Engineer: The target is a response regulator transcription factor from an Anaerolineae bacterium: MSKVRVILADNESQVRQALHILLDHEMNMLVVGEASDAESLVEQTQISLPDLVLLDWELPGLSPTDPLSTLRSTCPNLQVIALSDWPGGQRQAIKAGANAFVSKVDSPERLLNALHAMDTKIKNS

The starting nanobody, numbered sequentially along its chain, is: QVQLVESGGGLVQAGGSLRLSCAASGFTSSNLVMRWYRQAPGKEREWVAAIVSDSGKTYYADSVKGRFTISRDNAKNTVYLQMNSLKPEDTAVYYCNVQEFINPRSSGSYWGQGTQVTVSA

Predicted structure:
Amino acid sequence: MSKVRVILADNESQVRQALHILLDHEMNMLVVGEASDAESLVEQTQISLPDLVLLDWELPGLSPTDPLSTLRSTCPNLQVIALSDWPGGQRQAIKAGANAFVSKVDSPERLLNALHAMDTKIKNS
Amino acid sequence: QVQLVESGGGLVQAGGSLRLSCAASGFTSSNLVMRWYRQAPGKEREWVAAIVSDSGKTYYADSVKGRFTISRDNAKNTVYLQMNSLKPEDTAVYYCNVQEFINPRSSGSYWGQGTQVTVSA
Repeated sequence: MSKVRVILADNESQVRQALHILLDHEMNMLVVGEASDAESLVEQTQISLPDLVLLDWELPGLSPTDPLSTLRSTCPNLQVIALSDWPGGQRQAIKAGANAFVSKVDSPERLLNALHAMDTKIKNS
Repeated sequence: QVQLVESGGGLVQAGGSLRLSCAASGFTSSNLVMRWYRQAPGKEREWVAAIVSDSGKTYYADSVKGRFTISRDNAKNTVYLQMNSLKPEDTAVYYCNVQEFINPRSSGSYWGQGTQVTVSA
């Protein structure tokens, strides 16, 4: 079975390392890139052709009005889980086209549940 | 150790077809993204097509959609580019590229020597 290919996009290396550890326990997920800002996220998306981005919604350089269109010009079916600890971020992230939102201050189980739902969705597309 | 060998280029009239091959060997990971690029004289190298080795998912530049098909033969470890309905603007050196993903911080990009495609009016 093919694995879900994931980019971790967050400006803090400790957050990316924590996400790596979490994903290492998921047999069907493979981290294929990392990005610390929007410019490098565009580059990494072009390089690795991922299925999924775990995206810090406060990632430096994200467009405030159209943050995902450049990524989806390369990967039209790209799935995005928005990560944030700011109040009200969920509504804005979903409106901007994120496929799911997970609070960074919630338990890891919330992210794991979102990942399992994305795995099912990606495999059916 | 890693080797990429392109073949299949040549001269063809507009409307014709060519099939490029890239024989790839020496990779330690099965997690590859295999691509064709092209570079016309005086222009920057541009991406043409990609295939993800694990899923077989394919991607195409807008300029070649519907005319070019990327594929691979796992048994021969070879990637192909079938080019149909060729136009003079497709004239370029075509390069095979393989991106190997070993782990999140260790990946390699490997390039072939290129093969010339010339499309005459």

Analyst: All structures and binding effects here are model predictions, not experimental findings.

Engineer: The first trial is R105N, in CDR3. Does it make the nanobody a weaker binder?

Analyst: No, predicted binding is about the same. R105 forms a salt bridge with the target's E34, while the shorter, neutral asparagine only grazes it. That bridge apparently adds little, and the parent sequence stays as it is.

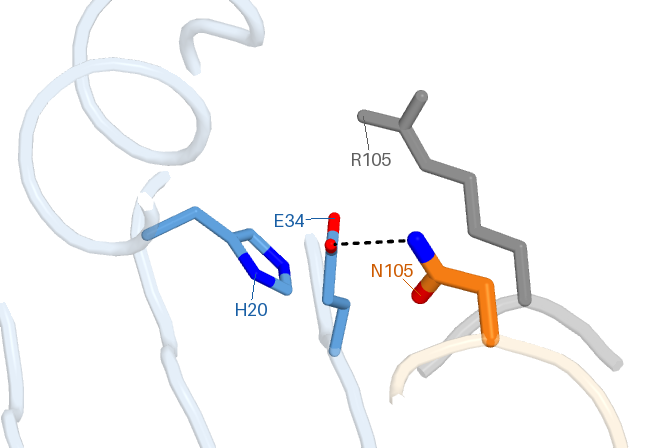
R105N near the target's H20 and E34, with the old side chain gray, the new one orange and target residues blue. Dashes in these pictures mark polar contacts in a single prediction; the description keeps to bonds found in a majority of the models.

Engineer: What is the net effect of Q99P, also in CDR3?

Analyst: A large predicted loss. Q99 rests against the target's I47, and with proline no reliable complex emerges. Proline restricts the backbone and lacks an amide hydrogen, so it may distort the base of the loop.

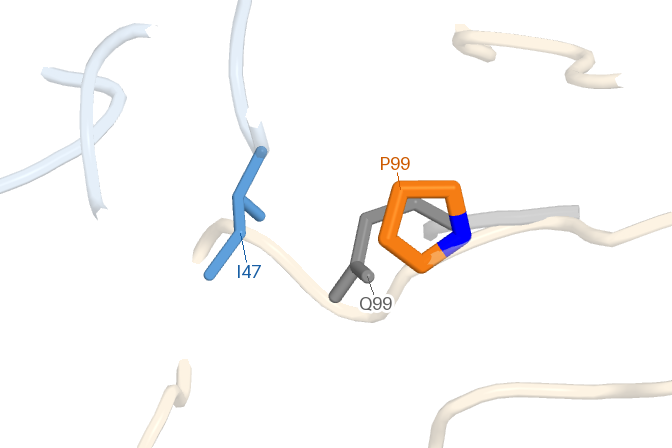
Q99P beside the target's I47.

Engineer: How would Y59D, in CDR2, change engagement with the target?

Analyst: It weakens modelled engagement severely. The tyrosine lies against the target's L49 and C75, whereas the aspartate variant finds no convincing pose. A negative charge is probably unwelcome beside those nonpolar side chains.

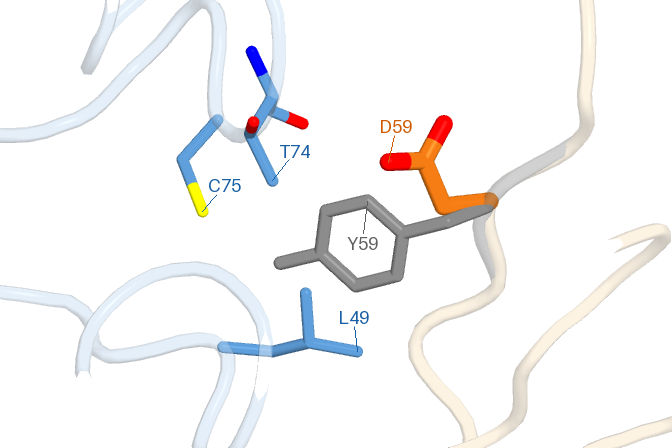
Y59D overlaid on the parent's pose, near the target's L49, T74 and C75.

Engineer: Assuming Y59N were built, would it beat the parent sequence?

Analyst: Most likely, yes, by the predictions, so it becomes the parent sequence. N59 gives up the target's C75 but still touches L49 and hydrogen-bonds to the backbone of Q46. Unlike aspartate, asparagine is neutral and can donate a hydrogen bond, which may explain their different fates.

The pose also shifts. The binder's R35 gains a hydrogen bond to the target's S48, and framework residue W47 settles against the target's Q46 and I47. Lost are the hydrogen bonds from the binder's N31 to the target's R5 and from R35 to the Q46 backbone, along with the packing of the binder's D54 on the target's S2. The benefit may come from this whole rearrangement.

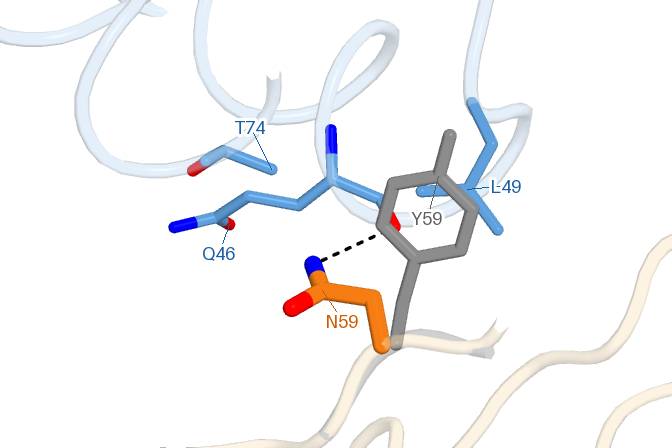
Y59N near the target's Q46, L49 and T74, with the old binder overlaid on the new pose.

Engineer: Would you keep or drop P104F, in CDR3?

Analyst: Drop it; predicted binding suffers badly. In the current pose, P104 sits against D24 on a target helix, and phenylalanine leaves the docking uncertain. The loop may need proline's rigidity, or may lack room for a large ring.

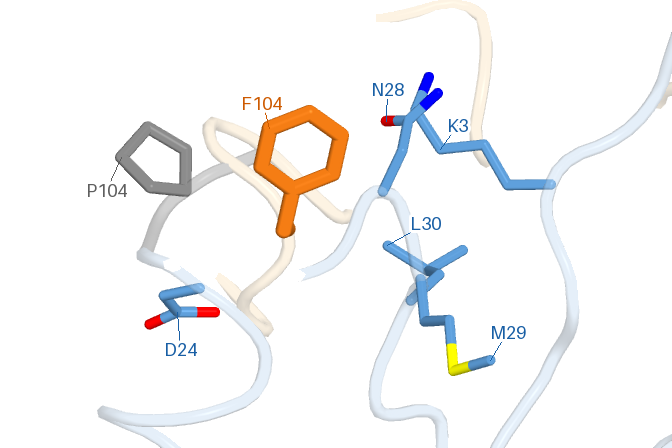
P104F near the target's K3, D24, N28, M29 and L30.

Engineer: Does D54F, in CDR2, weaken binding?

Analyst: Yes, it is predicted to be far weaker. D54 hydrogen-bonds to the target's S2, and the variant has no dependable pose. A phenylalanine side chain cannot make that bond, and its bulk probably suits this polar spot poorly.

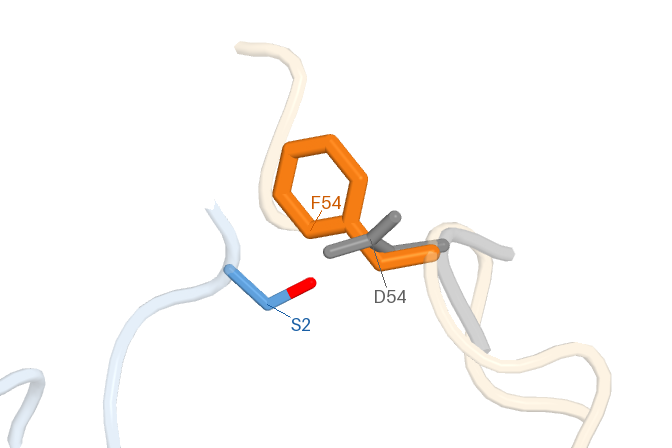
D54F overlaid on the parent's pose, beside the target's S2.

Engineer: What is the net effect of A50D, in the same CDR?

Analyst: A heavy loss in computed binding. Alanine's methyl group touches the target's I47, while aspartate yields no credible complex. Burying a charge against isoleucine likely means shedding water without gaining a partner.

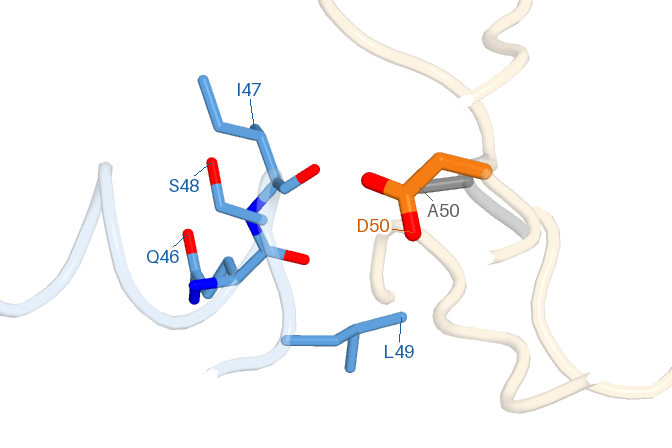
A50D overlaid on the parent's pose, near the target's Q46, I47, S48 and L49.

Engineer: How would K57Y, also in CDR2, affect engagement?

Analyst: It is expected to weaken it greatly. K57 lies along the target's L49 and forms a salt bridge with its D51. The variant docks differently, with Y57 against the target's L22, H25 and L112. The original site may accommodate a flexible lysine better than a rigid ring.

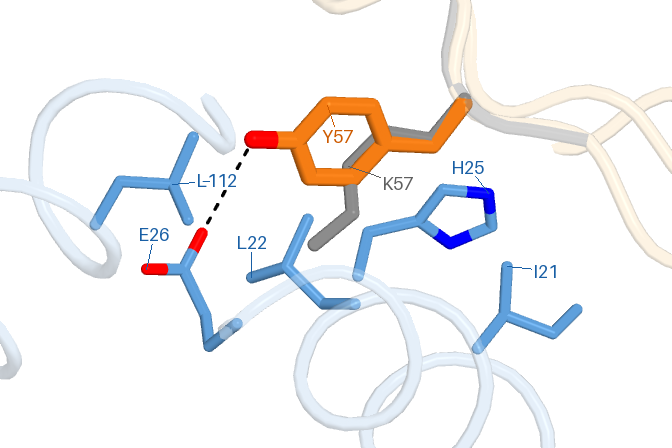
K57Y near the target's I21, L22, H25, E26 and L112, with the old binder overlaid on the new pose.

Engineer: If P104R were built, would it outdo the parent sequence?

Analyst: Probably not; it falls far short in the predictions. Arginine could in principle pair with the target's D24, which P104 touches, but no trustworthy pose appears. With two unlike replacements faring poorly, proline's compact shape or backbone constraint seems to matter.

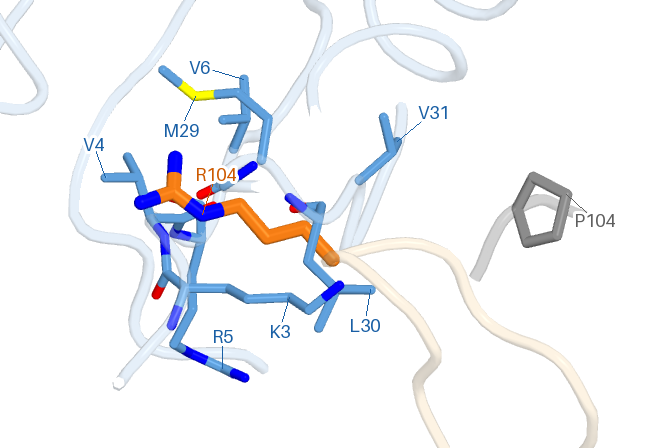
P104R overlaid on the parent's pose, near the target's K3 to V6 and N28 to V31.

Engineer: Keep or drop R35L, listed under CDR1?

Analyst: Drop it; modelled binding falls sharply. R35 packs against the target's I47 and hydrogen-bonds to both the I47 backbone and S48. Leucine could offer nonpolar contact but neither bond, which may be why the variant has no settled pose.

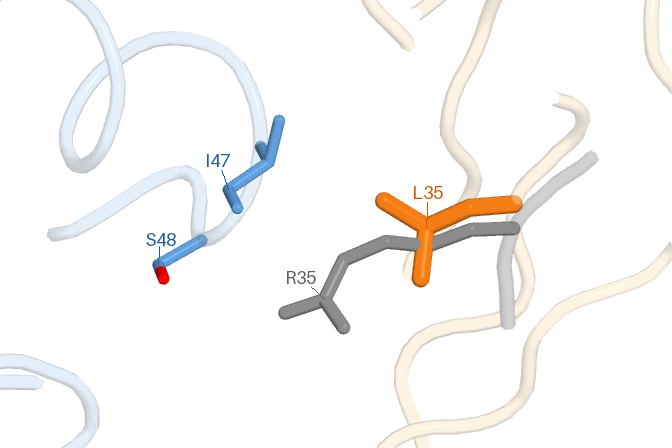
R35L beside the target's I47 and S48.

Engineer: Does V52Y, in CDR2, make this a weaker binder?

Analyst: Yes, much weaker in the model. V52 nestles against the target's R5 and L49, and with tyrosine the binder cannot be placed reliably. The space there probably fits a small branched side chain but not an aromatic ring.

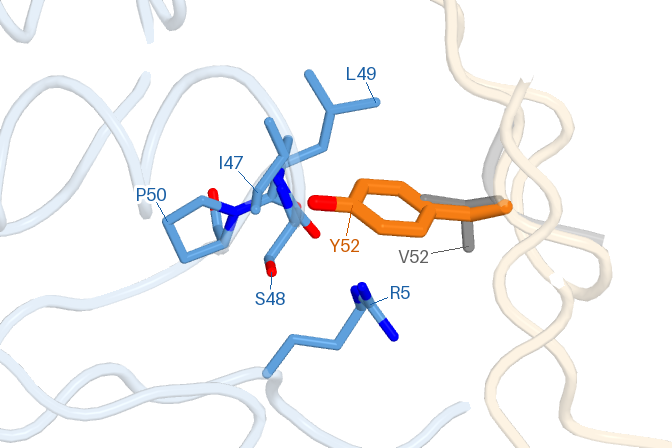
V52Y overlaid on the parent's pose, near the target's R5, I47, S48, L49 and P50.

Engineer: What is the net effect of R35S?

Analyst: A steep predicted loss, with no clear binding mode. Serine can form hydrogen bonds, but it is probably too short to reach the target's I47 and S48 as arginine does.

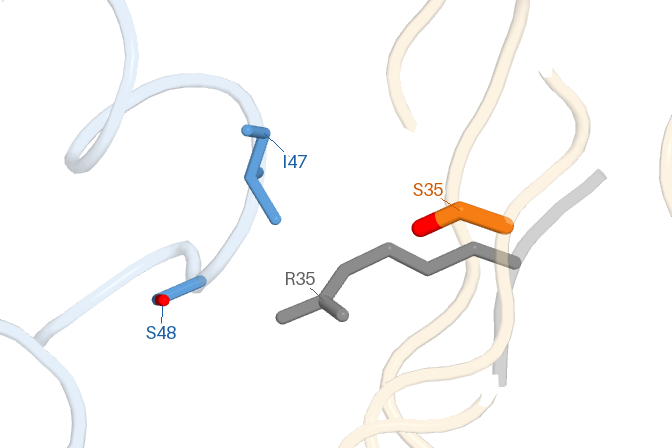
R35S beside the target's I47 and S48.

Engineer: And how would R35Q change engagement?

Analyst: It greatly weakens predicted engagement, again leaving the pose unresolved. Glutamine is longer than serine and can donate hydrogen bonds, yet that is not enough. The three replacements suggest that the target's I47 and S48 call for arginine's combination of reach, hydrogen-bond donors and positive charge.

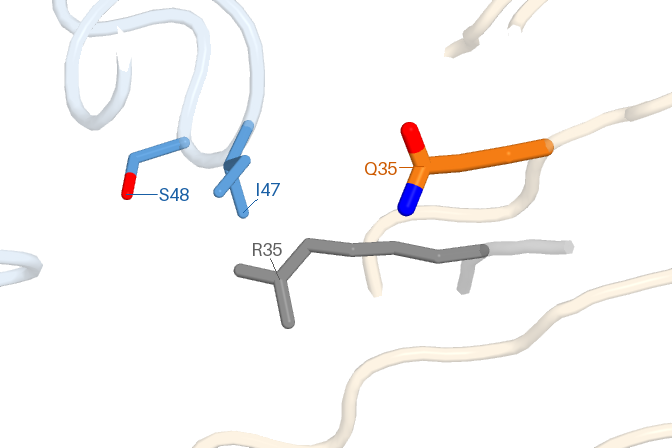
R35Q beside the target's I47 and S48.

Engineer: Would F101L, in CDR3, beat the parent sequence if it were built?

Analyst: Probably not; it is predicted to trail far behind. F101 covers the target's L30 and V32, while the leucine variant lacks a convincing pose. Both side chains are hydrophobic, so the ring's breadth and flat shape likely matter.

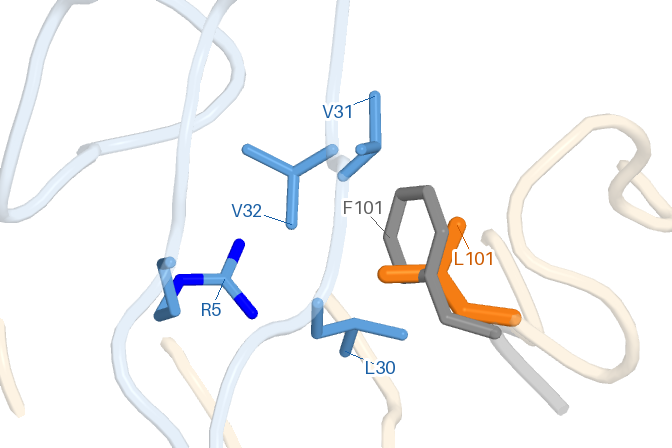
F101L near the target's R5, L30, V31 and V32.

Engineer: Would you keep or drop A50V?

Analyst: Keep it; predicted binding improves, and it joins Y59N in the parent sequence. Alanine touches only the target's I47, whereas valine reaches L49 too. Unlike aspartate, it presumably fills this nonpolar space without burying a charge. The gain comes even though the binder's K57 loses its salt bridge to the target's D51.

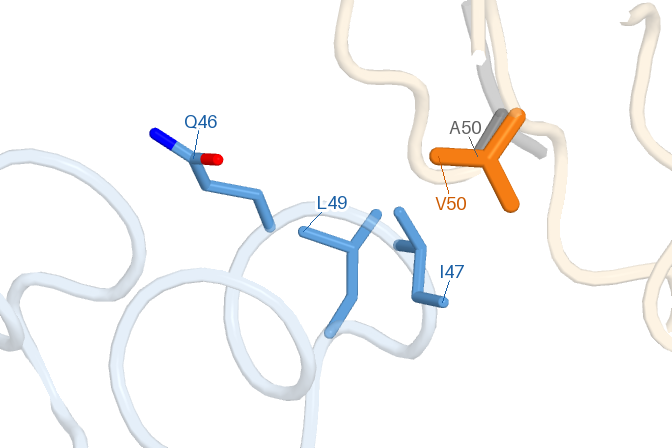
A50V near the target's Q46, I47 and L49.

Engineer: On this parent sequence, does K57Y weaken binding?

Analyst: Yes, the predicted drop is again large. K57 now only brushes the target's L49 and D51, yet tyrosine leaves no reliable pose. The contacts don't explain this, and a lost salt bridge cannot account for both K57Y trials.

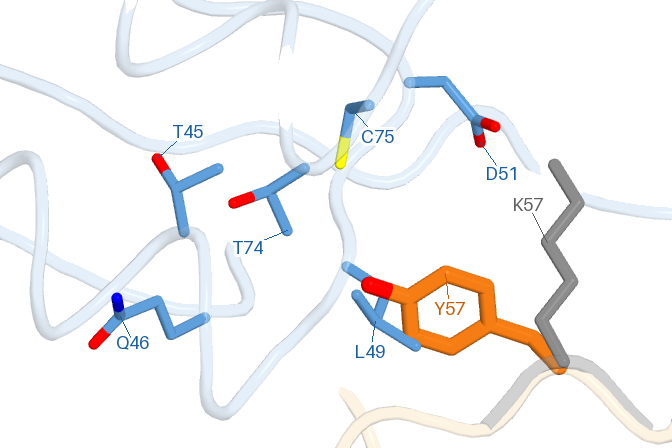
K57Y overlaid on the parent's pose, near the target's T45, Q46, L49, D51, T74 and C75.

Engineer: What is the net effect of V33I, in CDR1?

Analyst: A gain in predicted binding, so the mutation is carried forward. Valine only skims the target's R5 and I47, while isoleucine, one carbon larger, packs against its V32 and S48. The binder's D54 also gains a salt bridge with the target's R5. Closer packing and that bridge may both contribute.

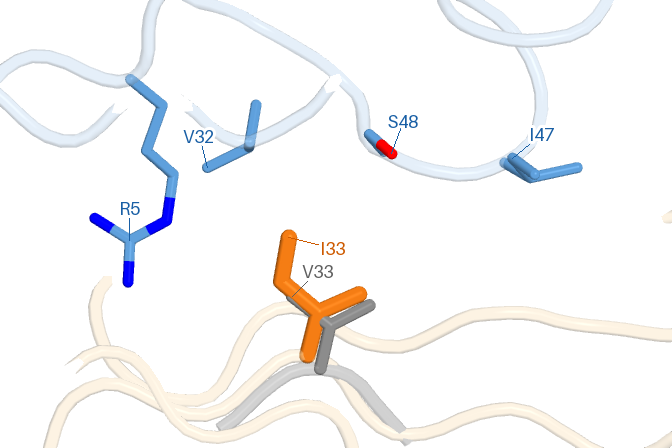
V33I near the target's R5, V32, I47 and S48.

Engineer: Which design comes out best overall?

Analyst: The one combining Y59N, A50V and V33I, which is predicted to bind far better than the start, with a confidently modelled interface: QVQLVESGGGLVQAGGSLRLSCAASGFTSSNLIMRWYRQAPGKEREWVAVIVSDSGKTNYADSVKGRFTISRDNAKNTVYLQMNSLKPEDTAVYYCNVQEFINPRSSGSYWGQGTQVTVSA

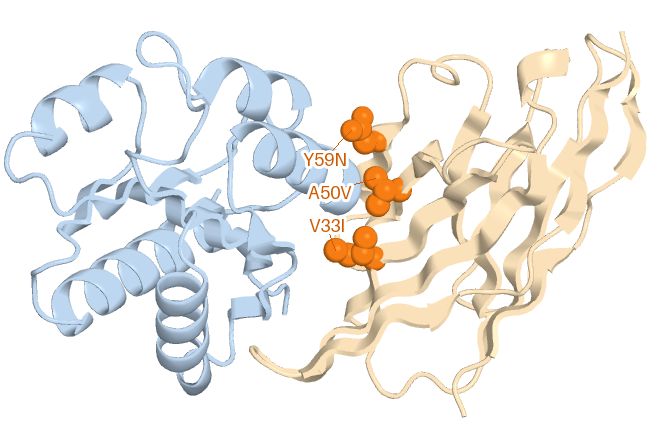
The final complex, with the target pale blue, the binder pale orange and side chains that differ from the start as orange spheres.

Engineer: So what does this target want from a binder?

Analyst: The predictions favor close packing and hydrogen bonds around the target's Q46 to L49. On the binder, that means arginine at 35 to bond with the target's I47 and S48, and neutral asparagine at 59 for its Q46 backbone. Modest branched side chains at 33, 50 and 52 fill in around them, alongside the framework's W47.

Elsewhere they favor the aromatic F101 over the target's L30 and V32, the compact P104 against its D24 and M27, and the acidic D54 by its R5. The binder's R105 ends up paired with the target's D24, though it was replaceable in the starting pose.

They disfavor negative charge at binder positions 50 and 59, aromatic rings at 52, 54, 57 and 104, arginine at 104, proline at 99, and smaller substitutes for R35 or F101. Where the predictions reward added bulk, it is only a carbon or two beside an existing contact.